# Reading a minibinder interface, variant by variant

The target is Universal stress protein UspA-like protein.

Target sequence: MTQQLLVPMDDSALARSALEHALTAFDEVAVTVVHVVDDLEVAYGGGAPGVADGEPDFFADVRTIADEHDATVETAVIEGAPADAIVEHVRTEPVDGIVMGSEGRSGVSRVLLGSVAEAVARRSPVPVTIVPADDRGTGES

Starting binder sequence: SKSDSDIIIWPDKENGGENQFIRLVPKDEDINKVEYIGGFEKYFKNLKEISLEELKELIKKQKGANLMLQHAKYLFSKGYKIVKNQ

A model of the two together, with the target as the first chain:
Amino acid sequence: MTQQLLVPMDDSALARSALEHALTAFDEVAVTVVHVVDDLEVAYGGGAPGVADGEPDFFADVRTIADEHDATVETAVIEGAPADAIVEHVRTEPVDGIVMGSEGRSGVSRVLLGSVAEAVARRSPVPVTIVPADDRGTGES
Amino acid sequence: SKSDSDIIIWPDKENGGENQFIRLVPKDEDINKVEYIGGFEKYFKNLKEISLEELKELIKKQKGANLMLQHAKYLFSKGYKIVKNQ
Repeated sequence: MTQQLLVPMDDSALARSALEHALTAFDEVAVTVVHVVDDLEVAYGGGAPGVADGEPDFFADVRTIADEHDATVETAVIEGAPADAIVEHVRTEPVDGIVMGSEGRSGVSRVLLGSVAEAVARRSPVPVTIVPADDRGTGES
Repeated sequence: SKSDSDIIIWPDKENGGENQFIRLVPKDEDINKVEYIGGFEKYFKNLKEISLEELKELIKKQKGANLMLQHAKYLFSKGYKIVKNQ
């Protein structure tokens, strides 16, 4: 049976690294990439900057990553406060796991869990995998 | 780029809803050198390596257990080990 994996996405290297990890580490999974528009004053017809016709510009990056891994992913935009929206989506859809990026690193051995990822991890009814960013910042900047 | 530990967090509903944590860590990593900053620091103390069989038993009742095992098996094939707090 195909497992259902949710990957929260924004315009960050951390979120893209999480997607790459999800597409590499799992076989026979259905991946859904979601972006949360978290402004209660989301303007009808254009609430998030860079969202044309209801999808963010960085979903093009998502498709590029998927193509590079010979994969197809579903994409969606949902509304609400980020952690609340992600948890609610998981509670109402057939999701088996979540893959998210970390906030980054402090030094070689420290993991910084961002506020959204921490809130999702504390509240999620399914396993949450936190993936460190694949970046150049293993030292102080 | 360097491969770093993944953290897998899941709800432990049998124990009052407190989360459980593991890390999938490269085999050459000193498990006592890794710290988490924030509210989860206590879960990265008193670490012990566990086997895939021990992980399977630990998560057998969890939704998504197959996904967690698949992930752990993949990383094992890449030279990772499983580390859990006491």

The structures and binding effects described here may be plausible, but all are computed and none is measured.

## 1. I7Q/F40Y

Problem: The binder's Ile7, in its first strand, forms a backbone hydrogen bond with target Ile130. Its loop residue Phe40 rests against target Leu113, Glu118 and Arg122. What happens when I7Q/F40Y makes both more polar?

Solution: The modelled interface deteriorates, so the starting sequence remains the working design. Gln7 loses the backbone bond and only grazes the target, while Tyr40 loses Arg122. Disturbed strand pairing is a plausible cause, though either mutation could be responsible.

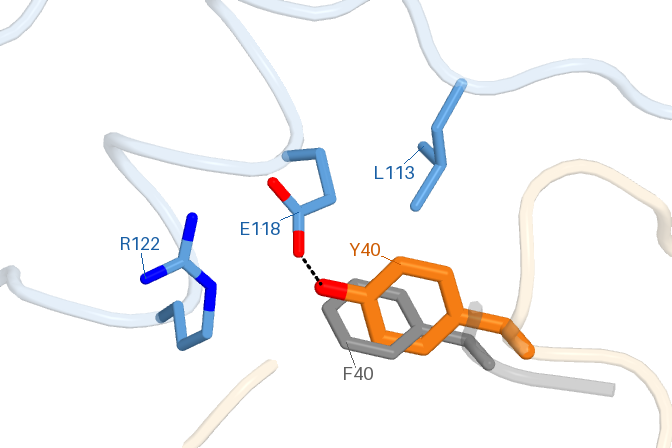
F40Y beside target Leu113, Glu118 and Arg122, with the old side chain gray, the new one orange and target residues blue. Throughout, dashed lines are the polar contacts of just the one model drawn; the text goes by what most predictions agree on, which may be fewer bonds.

## 2. I9R/Y36P

Problem: Binder Ile9 touches target Ala121 and pairs with the backbone of Val128, while binder Tyr36 lies against target Val111 and Leu113. How does I9R/Y36P fare?

Solution: The modelled interface improves, and both mutations enter the working design. Arg9 keeps the pairing and adds hydrogen bonds to the target backbone at Ala121, Ser124 and Val126. Pro36 trades the tyrosine's packing for a backbone bond with Val111. Either set of new bonds could explain the gain.

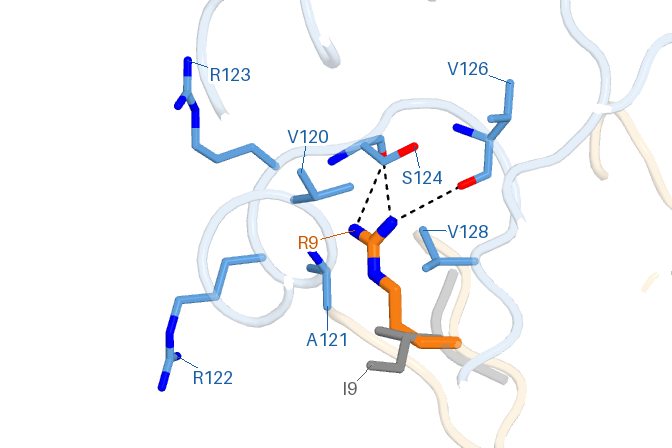
I9R with target residues including Ala121, Ser124, Val126 and Val128.

## 3. D6Y/R9S

Problem: Binder Asp6 hydrogen-bonds to target His21, and binder Arg9 makes the bonds just described. What follows from D6Y/R9S?

Solution: This variant improves the modelled interface and becomes the working design. Tyr6 lies against target His21, Val131 and Pro132. Ser9 keeps the Ala121 and Val128 bonds, and binder Asn19 now bonds to the backbone of target Ala121 and Arg122. The ring may bury more surface, and the small serine may make room for Asn19, but their contributions cannot be separated.

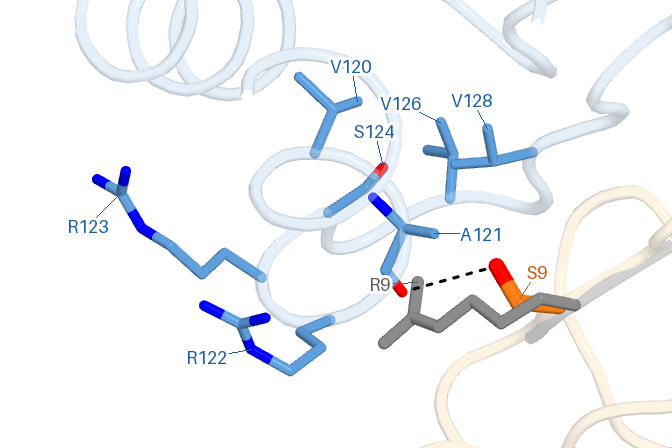
R9S with target residues including Ala121, Arg122 and Val128.

## 4. I7Q/L75V

Problem: Binder Ile7 meets target Ile130 through both packing and backbone pairing. Leu75, in the binder's second helix, only brushes target His21. What does I7Q/L75V do?

Solution: The modelled interface deteriorates, and the variant is set aside. Both new residues keep the old contacts, although binder Lys63 loses target Val95 and Val126. Polar glutamine may be a poorer neighbour for Ile130, but the local contacts do not explain the result.

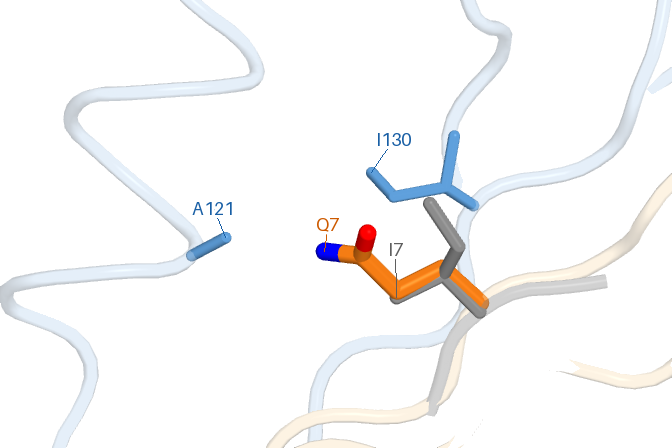
I7Q beside target Ala121 and Ile130.

## 5. F21W/K63R

Problem: Phe21, in the binder's second strand, touches target Ala121. Binder loop residue Lys63 bonds to the backbone of target Val95 and contacts Asp96 and Val126. Does F21W/K63R matter?

Solution: The modelled interface is essentially unchanged, and the working design stays. Trp21 additionally reaches target Leu113, but Arg63 loses Asp96 and binder Asn19 loses its bond to target Arg122. Gains and losses may cancel.

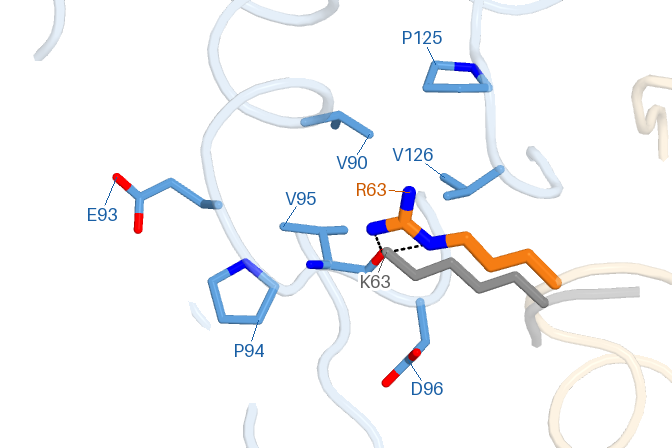
K63R with target residues including Val95, Asp96 and Val126.

## 6. D4E/H71E

Problem: Binder Asp4 touches target Pro132. His71, in the binder's second helix, hydrogen-bonds to target His21 and Thr129 and leans on Phe26. What should we expect of D4E/H71E?

Solution: The modelled interface holds level, and neither mutation is kept. Glu71 reproduces the histidine's contacts, which probably explains its tolerance. Glu4 sits near the like charge of target Asp135, with no evident net cost.

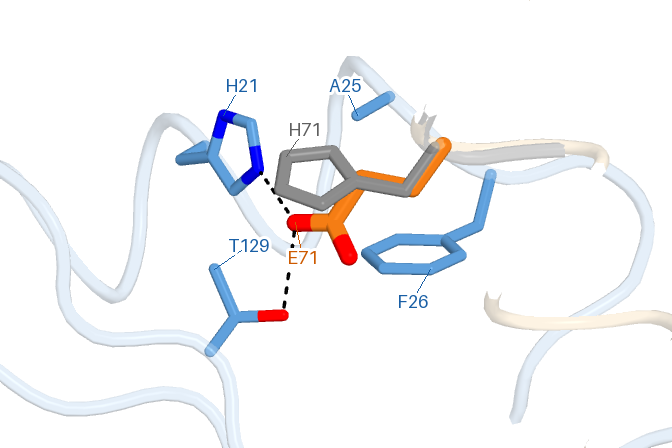
H71E among target His21, Ala25, Phe26 and Thr129.

## 7. P11W/K63I

Problem: Binder loop residue Pro11 nestles against target Pro125 and Val126, and binder Lys63 contacts target Val95, Asp96 and Val126. Where does P11W/K63I lead?

Solution: To about the same modelled interface, so the working design stands. Trp11 only skims target Arg122 and Ser124, and Ile63 retains just Val126. The lost contacts appear to contribute little.

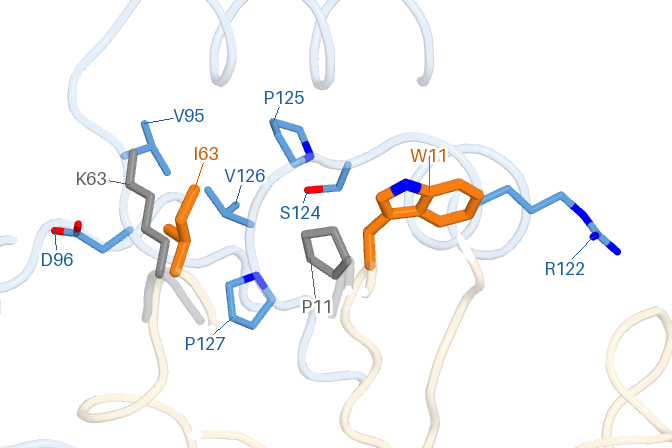
K63I and P11W with target residues including Val95, Asp96, Pro125 and Val126.

## 8. K63D/Q70E

Problem: Binder Lys63 lies against target Asp96, and binder Gln70 hydrogen-bonds to the backbone of target Asp27. What if K63D/Q70E makes both acidic?

Solution: There is no appreciable change in the modelled interface, and the variant is not adopted. Asp63 hardly reaches the target, and Glu70 has no lasting contact. Both positions seem dispensable, though a new bond from binder Asn19 to target Ser124 may compensate.

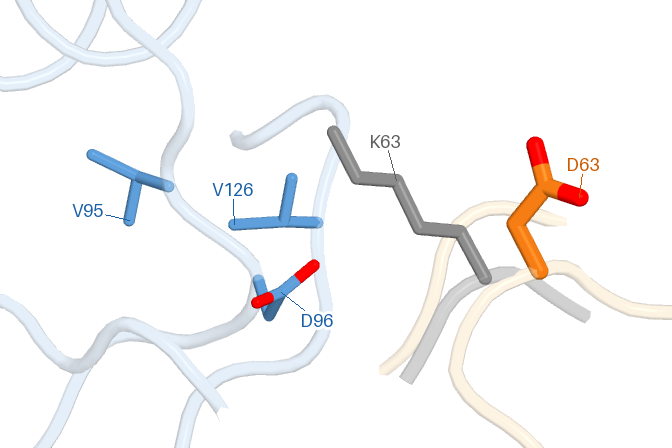
K63D beside target Val95, Asp96 and Val126.

## 9. Y6M/I7W

Problem: Binder Tyr6 covers target His21, Val131 and Pro132, and binder Ile7 pairs with target Ile130. How does the strand take Y6M/I7W?

Solution: The modelled interface deteriorates, so Tyr6 and Ile7 stay. Met6 loses Val131, while Trp7 keeps Ile130 and adds target Val111 and Leu113. Elsewhere, binder Asn19 loses its bond to target Arg122, and binder Tyr74 leaves target His21. The bulky indole may shift the binder, or the tyrosine ring may be missed; touching more residues at one position guarantees nothing.

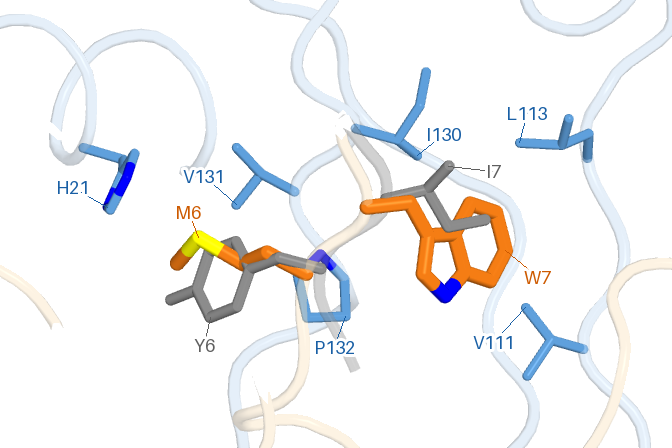
I7W and Y6M with target His21, Val111, Leu113, Ile130, Val131 and Pro132.

## 10. S9R/P11K

Problem: Binder Ser9 bonds to the backbone of target Ala121 and Val128, and binder Pro11 rests on target Pro125 and Val126. What comes of adding positive charges with S9R/P11K?

Solution: The modelled interface stays much as it is, and the working design is retained. Arg9 regains its bonds to target Ser124 and Val126, while Lys11 bonds to target Arg122 and touches Arg123. However, binder Asn19 loses its bonds to Ala121 and Arg122, suggesting that these side chains compete for the same stretch of backbone.

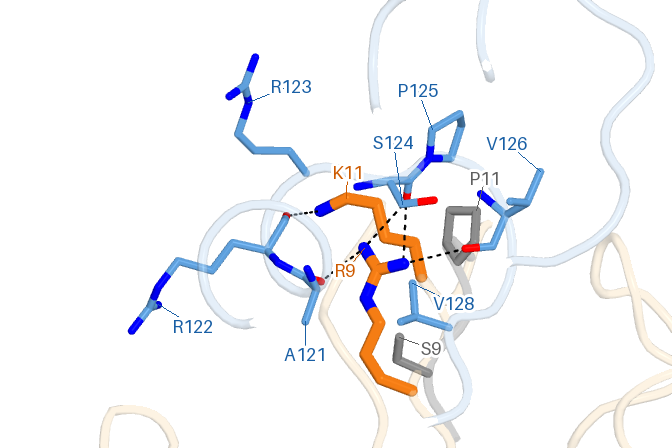
S9R and P11K with target Ala121 through Val126, and Val128.

## 11. S9A/F40M

Problem: Binder Ser9 offers its hydroxyl to the backbone of target Ala121, and binder Phe40 now touches only target Glu118. What is the effect of S9A/F40M?

Solution: The modelled interface is comparable, and neither mutation goes forward. Ala9 sits against Ala121 and still pairs with target Val128, while Met40 contacts target Leu113 and Glu118. The hydroxyl appears optional when backbone pairing persists.

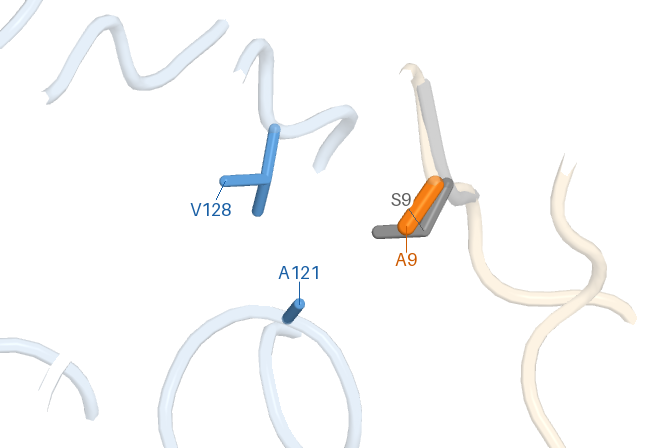
S9A beside target Ala121 and Val128.

## 12. W10M/H71G

Problem: Binder Trp10 lies on target Pro127, and binder His71 engages target His21, Phe26 and Thr129. What happens when W10M/H71G removes both aromatic side chains?

Solution: The modelled interface holds steady, leaving the working design in place. Met10 has no persistent contact, and Gly71 scarcely meets Phe26. New bonds from binder Ser9 and Asn19 to the target backbone might offset this, but the contacts do not readily explain such tolerance.

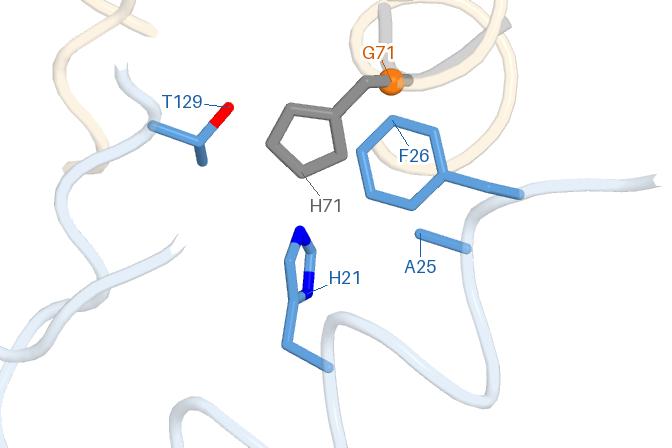
H71G among target His21, Ala25, Phe26 and Thr129.

## 13. Y43F/H71E

Problem: Binder loop residue Tyr43 lightly touches target Arg122, while binder His71 bonds to target His21 and Thr129. How does Y43F/H71E compare?

Solution: It leaves the modelled interface about the same and is not kept. Phe43 remains marginal, and Glu71 again preserves the histidine's contacts. Presumably neither mutation alters much that the target senses.

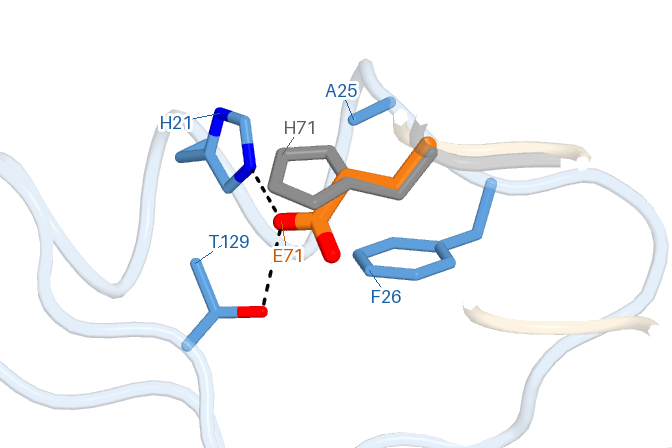
H71E facing target His21, Ala25, Phe26 and Thr129.

## 14. F40V/H71I

Problem: Binder Phe40 rests against target Glu118, and binder His71 contacts target His21, Phe26 and Thr129. What do the branched aliphatic side chains of F40V/H71I bring?

Solution: The modelled interface improves, and this becomes the working design. Val40 contacts target Leu113, while Ile71 keeps Phe26 and gives up the hydrogen bonds. Binder Tyr6 gains a bond to target His21, and binder Asn19 gains one to the backbone of target Ser124. Matching compact nonpolar side chains to nonpolar partners may help, though neither mutation is tested alone.

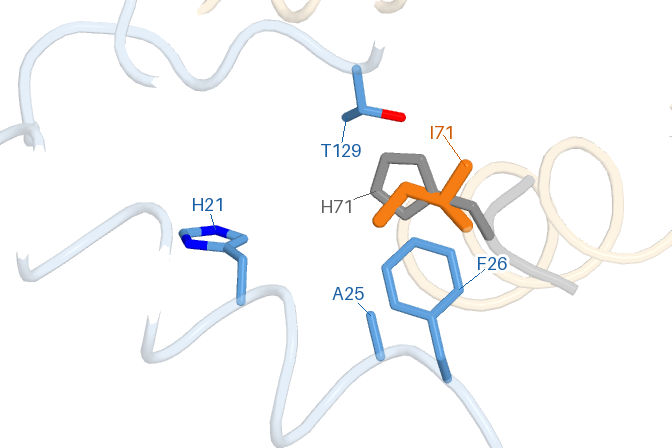
H71I among target His21, Ala25, Phe26 and Thr129.

## 15. S5I/P36F

Problem: Binder Ser5 only grazes target Ile130 and Pro132, and binder Pro36 now just brushes target Val111. How do these loops respond to S5I/P36F?

Solution: With this pair the modelled interface deteriorates, and both mutations are dropped. Ile5 and Phe36 each settle against Val111, but binder Ile37 loses target Leu113. Crowding around Val111, or the loss of proline's rigidity, may displace the binder loop.

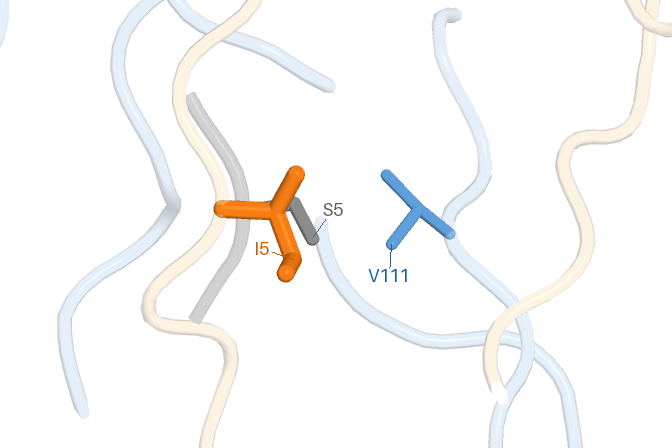
S5I beside target Val111.

## 16. N19E/Q70K

Problem: Binder loop residue Asn19 bonds to the backbone of target Ala121, Arg122 and Ser124. Binder Gln70 touches target Phe26 and bonds to Asp27. What results from N19E/Q70K?

Solution: The modelled interface deteriorates, so the working design stands. Glu19 forms a salt bridge with Arg122 but loses the backbone bonds, and binder Ser9 loses Ala121. Lys70 keeps only Phe26. Since losing the Asp27 bond is tolerated in variant 8, position 19 is the likelier cause: glutamate cannot donate hydrogen bonds to backbone carbonyls as asparagine can.

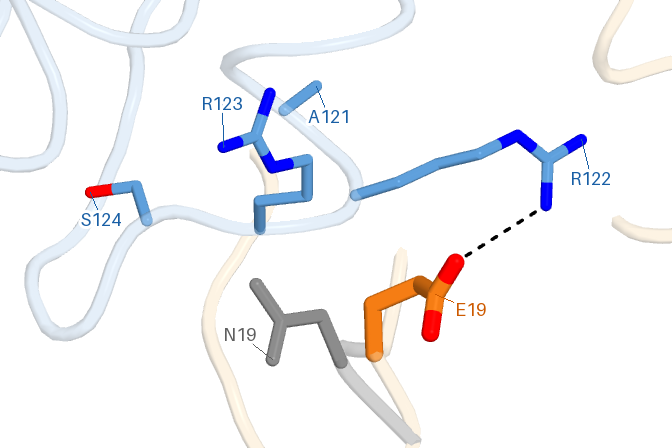
N19E beside target Ala121, Arg122, Arg123 and Ser124.

## 17. I7K/N19D

Problem: Binder Ile7 lies against target Ile130, and binder Asn19 holds the target backbone around Arg122. What does I7K/N19D do?

Solution: The modelled interface deteriorates sharply, and the variant is discarded. Lys7 keeps the Ile130 contacts, but Asp19 merely touches Arg122, and binder Gly38 loses its backbone bonds with target Val111 and Leu113. Aspartate lacks the amide donor, and a charge beside nonpolar Ile130 may unsettle the nearby loop pairing, so both mutations could contribute.

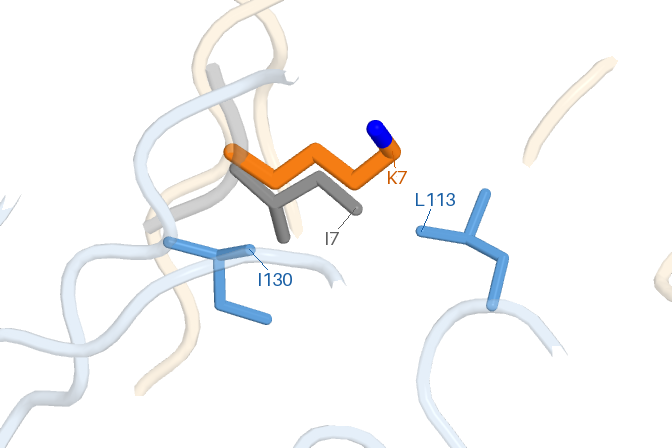
I7K beside target Leu113 and Ile130.

## What this target wants from a binder

The best design is variant 14, which carries D6Y/I9S/Y36P/F40V/H71I relative to the start. Its modelled interface is greatly improved and is predicted with confidence.

Final binder sequence: SKSDSYIISWPDKENGGENQFIRLVPKDEDINKVEPIGGVEKYFKNLKEISLEELKELIKKQKGANLMLQIAKYLFSKGYKIVKNQ

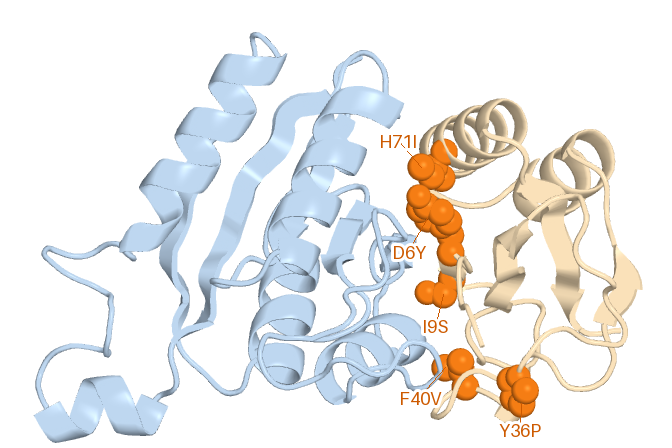
The whole final complex, with the target pale blue, the binder pale orange and side chains that differ from the start as orange spheres.

The predictions favor a binder strand that pairs with target Ile130 and Val128 through positions 7 and 9. They favor tyrosine at 6, against target His21, Val131 and Pro132, and isoleucine at 7. Position 9 accepts serine, alanine or arginine, with the small residues apparently leaving room for binder Asn19, whose neutral amide bonds to the target backbone at Ala121, Arg122 and Ser124.

Around this strand, the favored design uses nonpolar side chains. Binder Ile37 and Val40 meet target Leu113, supported by backbone pairing from Gly38, while binder Leu67 and Ile71 meet target Phe26. Binder positions 10, 11 and 63 appear permissive, and hydrogen bonds from 71 seem unnecessary.

The predictions disfavor an acid at binder position 19, a polar, charged or very bulky residue at 7, and added bulk at 5 and 36 together. Because every variant changes two residues, these preferences remain inferences, firmest at positions 7 and 19, where different replacements point the same way.